Mutating a minibinder against bacterial glutaredoxin

The target was a bacterial glutaredoxin: MQVLSYGTSWCAQTQLLRRLLDRLGVPYRYVDLETHPEVHPTLRFLTGGRLSHPVVYVGGEVLVEPTPAELERALWRRGYLWW

The starting design was a helical minibinder of 94 residues: SMRKEFFKKLKELFEKLKKEGLSEKDVKEVINLMKELFEIIVTQFPLEIAEIMTDQLIVLGDFAKAKYSPKVAEDIVDLLNEMQKTIDELKAMQ

The site combined a helical stretch of the target, carrying E38, V39, P41, T42, F45 and L46, with strands bearing L4, Y6, R29 and Y57. At the start, the binder's first helix rested on target P41, T42 and F45, while its third helix reached across both the helical stretch and the strands. All structures and outcomes here were computed, and none was measured in a laboratory. Each candidate was made from the parent sequence, meaning the best design up to that point.

1. E51R, M53H and D55T, all in the third helix, were strongly disfavored by the calculation. Binder E51 and D55 had formed salt bridges with target R29, and M53 had touched target E38. Removing both acids and placing a positive charge near R29 may have turned attraction into repulsion, but the candidate could not be placed reliably on the target.

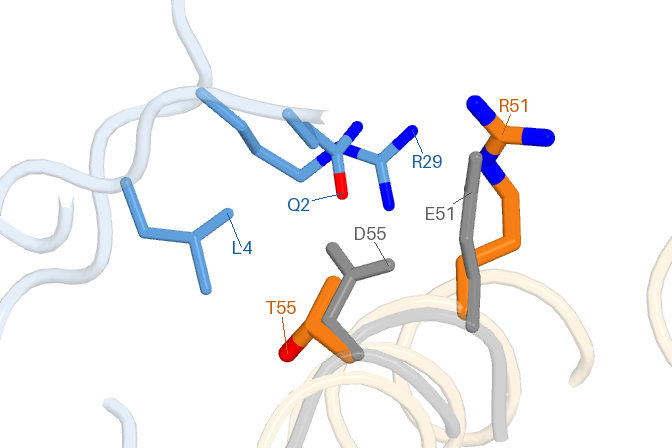
Binder D55T and E51R near target Q2, L4 and R29, with old side chains gray, new ones orange and target residues blue. Only one of the repeated predictions is pictured each time, with dashes for its possible hydrogen bonds; the text follows the consensus of the predictions, so the two can differ.

2. Q56A, in the third helix, improved predicted binding. Alanine gave up the glutamine's hydrogen bond to target Y6 but still lay against Y6, V39 and T42. The binder shifted, bringing its F14 to target R44 and G49 and its L17 to G48, while the salt bridge from E51 to target R29 was lost. The smaller side chain probably let the helices settle into a better fit. This became the parent sequence.

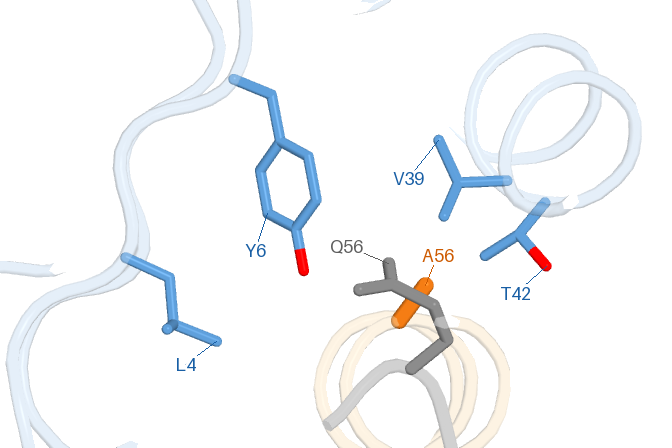
Binder Q56A beside target L4, Y6, V39 and T42.

3. A66Q in the third helix, with M83L and Q84K in the fourth, left predicted binding essentially unchanged. None of these positions touched the target consistently before or after. Several contacts elsewhere reverted to those of the starting design, and the mutations were not kept.

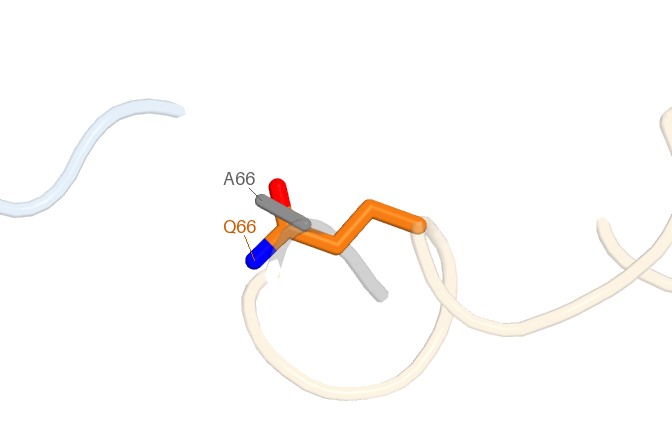
Binder A66Q, with no target residue near enough to draw.

4. With D55E, predicted affinity fell sharply. In the parent sequence, this third-helix aspartate lay against target M1, whereas the glutamate candidate had no dependable bound arrangement. The charge was the same, which suggests that the extra side-chain length was hard to accommodate.

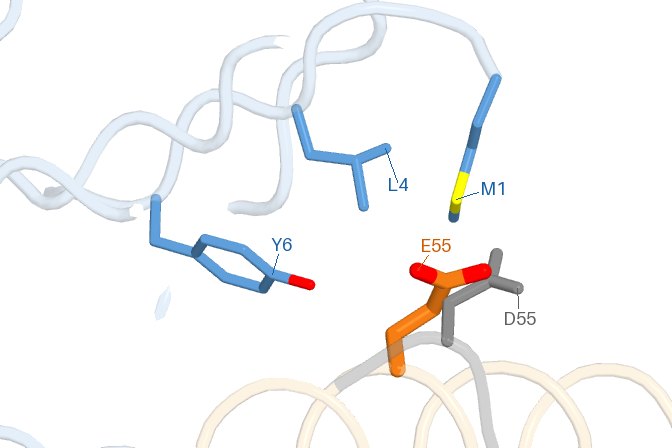
Binder D55E laid onto the parent's pose, near target M1, L4 and Y6.

5. A66Q alone made no appreciable difference to the modelled interaction. Neither alanine nor the longer, polar glutamine made lasting contact with the target, and the parent sequence was retained.

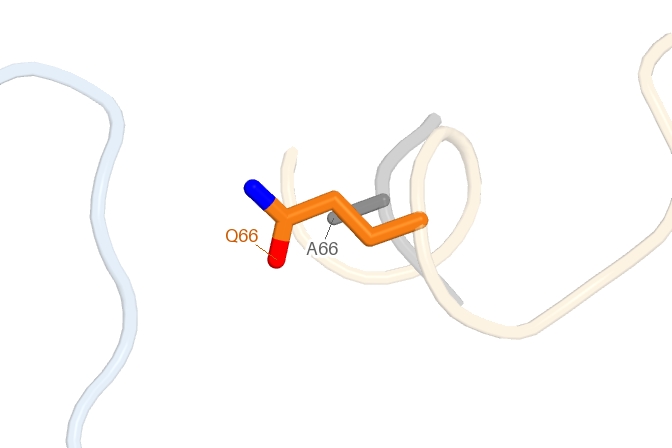
The A66Q mutation in the binder, with no target residue in drawing range.

6. I52N and L60M, both in the third helix, were favored by the calculation. Binder I52 had only grazed the target, whereas asparagine hydrogen-bonded to target H36 and E38, a plausible match for this polar patch. Binder L60 had touched target T42, F45 and L46, while methionine concentrated on F45, which also gained binder L22 and F63 as neighbors. Neither mutation could be credited separately, and both entered the parent sequence.

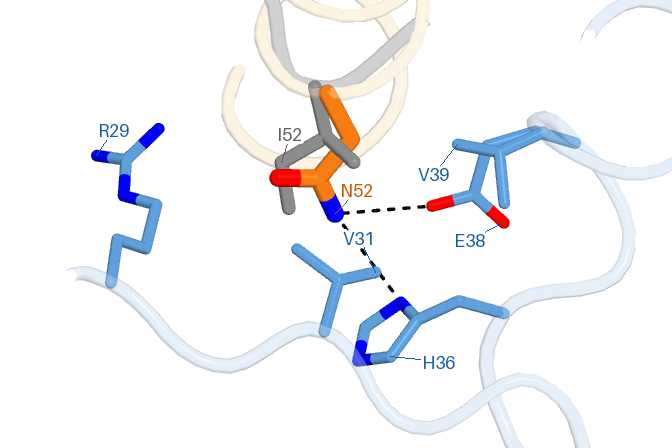
Binder I52N among target R29, V31, H36, E38 and V39.

7. N52V left predicted affinity about level. Valine lost the hydrogen bonds to target H36 and E38 but rested against H36, and binder L37 and F63 picked up target P41 and V62, respectively. The hydrogen bonds therefore seemed dispensable, perhaps because nonpolar contacts compensated. N52 stayed.

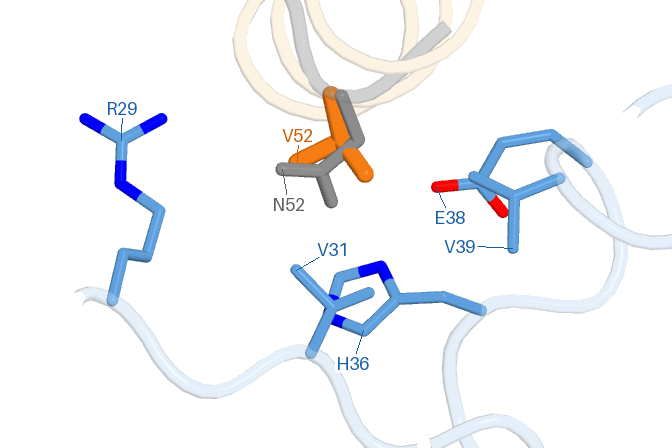
Binder N52V among target R29, V31, H36, E38 and V39.

8. F14N in the first helix and M60R in the third made the modelled interaction much weaker. The binder's F14 ring had spanned target P41, R44, F45 and G49, and asparagine held none of them. Arginine at 60 left target F45 and only brushed L46. The binder moved, and its L17 lost its contacts too. Polar side chains probably made poor partners for the aromatic face of F45.

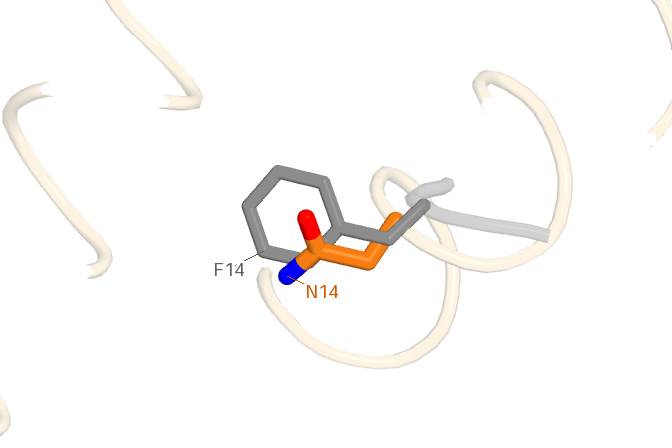
Binder F14N, with the old binder laid onto the new pose and no target residue near enough to draw.

9. L10R in the first helix and V59E in the third were expected to hurt binding severely. Binder L10 had skimmed target P41, while V59 had nestled against target L46, Y57 and V62. No reliable complex emerged for this candidate. Burying a carboxylate in that hydrophobic patch was a likely cost, although the arginine may have contributed.

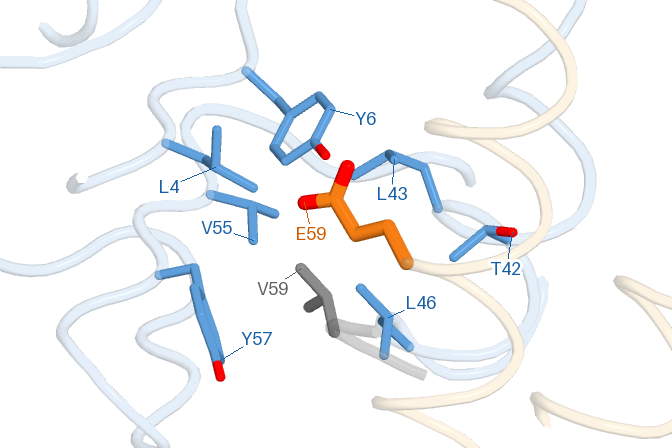
Binder V59E laid onto the parent's pose, with target residues including Y6, L46 and Y57.

10. F14M and L17K in the first helix, with V27L in the second, greatly reduced predicted binding. All three original residues had touched target F45, and none of their replacements kept a steady hold on the target. New contacts from binder E51 and D55 to target R29 and L4 apparently could not make up for the dismantled hydrophobic cluster.

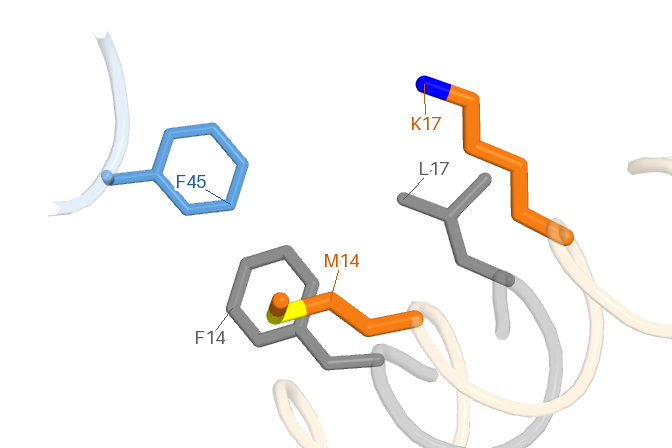
Binder F14M and L17K near target F45, with the old binder laid onto the new pose.

11. A66Q, now in the parent sequence containing N52 and M60, was again neutral in the calculation. Position 66 remained off the interface with either side chain, and the mutation was not adopted here.

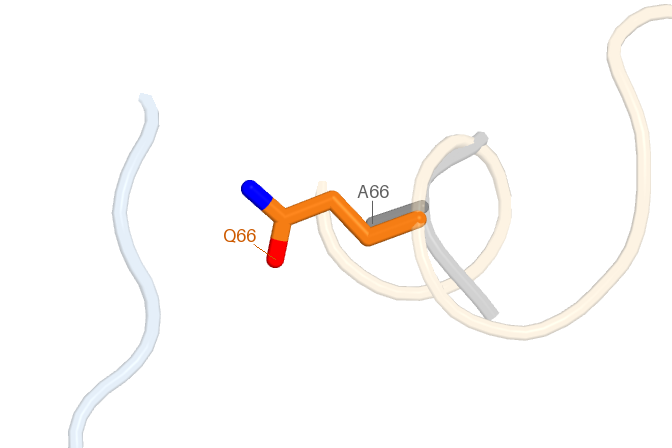
A close view of binder A66Q, with no target residue close enough to appear.

12. F14Y, V27I and A56S, one in each of the first three helices, were heavily disfavored by the calculation. Tyrosine hydrogen-bonded to the target backbone at P41 and T42 and to the T42 side chain, but lacked phenylalanine's contacts with R44 and G49. Binder position 27 lost target F45, position 56 lost V39, and the binder's L17 and K18 came away from the target's glycine loop. Even conservative mutations that add hydrogen bonds can evidently disturb a fit.

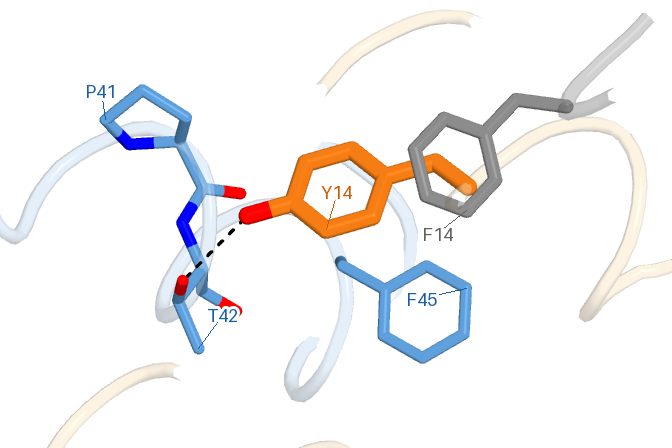
Binder F14Y near target P41, T42 and F45, with the old binder laid onto the new pose.

13. M53F had little effect on predicted affinity. This third-helix methionine had hardly reached target E38, and phenylalanine made fuller contact with it. An aromatic ring may gain little beside an acidic residue, and binder F14 and I41 lost contacts with target G49 and E38, respectively. M53 was retained.

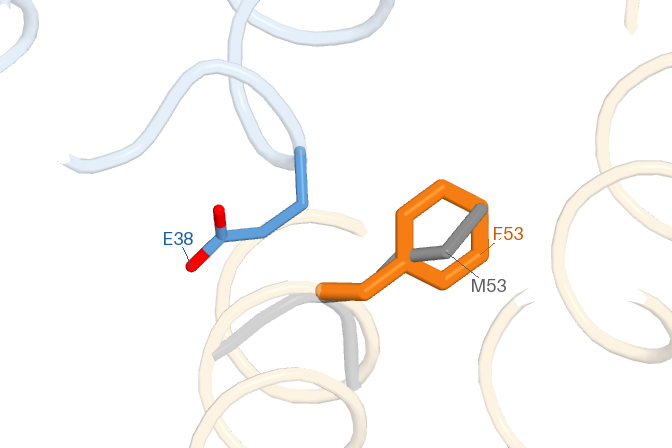
Binder M53F next to target E38.

14. L17H in the first helix and D62Q in the third caused a large drop in predicted affinity. Binder L17 had covered target F45, G48 and G49, while D62 had hydrogen-bonded to target Y57 and touched G60. Neither replacement stayed in contact. Two separate parts of the interface were disturbed at once, so their shares of the loss were unclear.

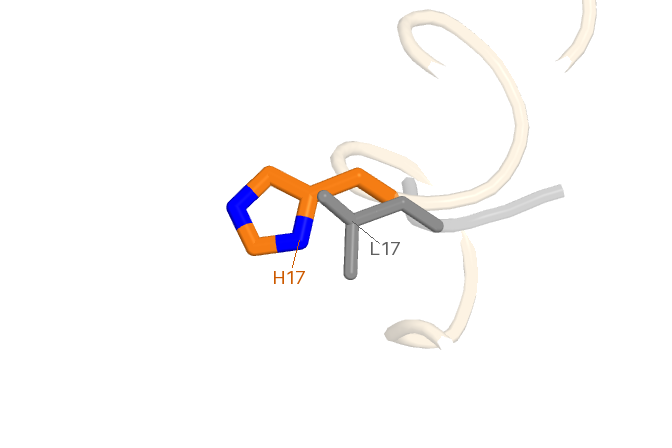
Binder L17H, with the old binder laid onto the new pose and no target residue in drawing range.

15. V30I and M34E in the second helix, together with A66Q, made the modelled interaction stronger. Isoleucine, one carbon larger, settled against target F45, which valine had scarcely reached. Position 34 traded methionine's contact with target P41 for glutamate's hydrogen bonds to the backbone and side chain of T42, and binder L37 took up P41. Q66 remained off the interface and had been neutral alone, so the gain probably came from one or both second-helix mutations. All three were carried forward.

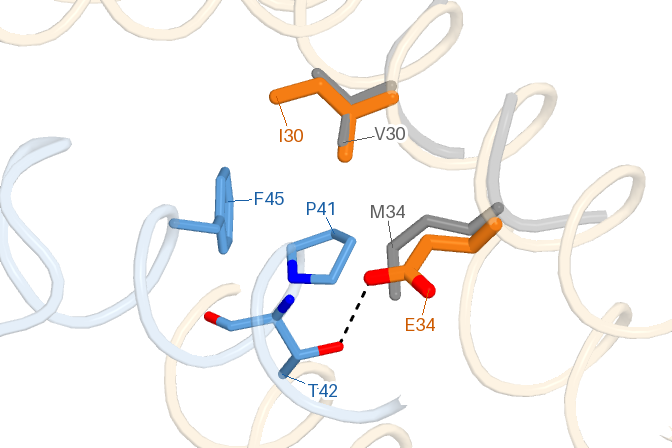
Binder M34E and V30I beside target P41, T42 and F45.

16. I30V and M53E sharply reduced predicted binding. Binder position 30 still touched target F45 and position 53 still touched target E38, but the latter pairing now put two acids together. Their repulsion may have displaced the binder, whose L10 and F14 both lost target P41, although the shorter side chain at 30 could also have mattered. The parent sequence stood.

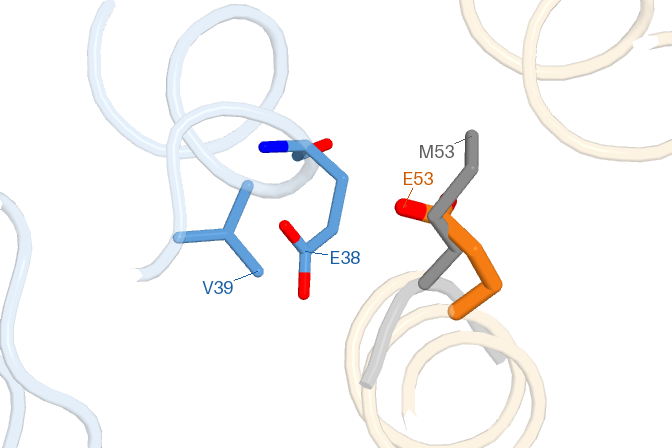
Binder M53E near target E38 and V39.

The best design was candidate 15, which carried V30I, M34E, I52N, Q56A, L60M and A66Q. It had a confidently modelled interface and far better predicted binding than the start.

Its sequence was: SMRKEFFKKLKELFEKLKKEGLSEKDVKEIINLEKELFEIIVTQFPLEIAENMTDALIVMGDFAKQKYSPKVAEDIVDLLNEMQKTIDELKAMQ

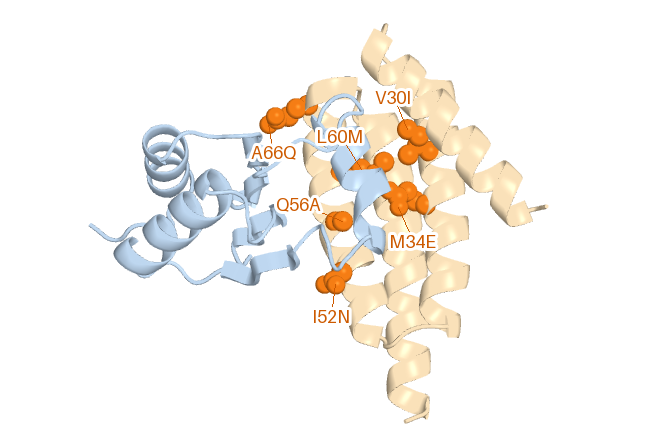
The final complex, with the target pale blue, the binder pale orange and side chains that differ from the start as orange spheres.

Against this target, the predictions favored a hydrophobic enclosure for target F45, built from binder F14, L17, L22, V27, I30, M60, F63 and Y68, with F14 and L17 also reaching the adjoining glycine loop. On the target's strands, the favored design placed nonpolar I58 and V59 and a hydrogen-bonding D62 against Y57, and the short acid D55 against R29. Between these regions, the calculation preferred a small alanine over glutamine at binder position 56, and the best design added a hydrogen-bond acceptor at 34 for target T42. Binder positions 52, 53 and 66 were more forgiving, accepting asparagine or valine, methionine or phenylalanine, and alanine or glutamine, respectively.

The predictions argued directly against lengthening binder D55 to glutamate. With less certainty, because those mutations came in groups, they also disfavored polar or charged replacements around target F45, an acid at binder position 59, and like charges facing target R29 or E38.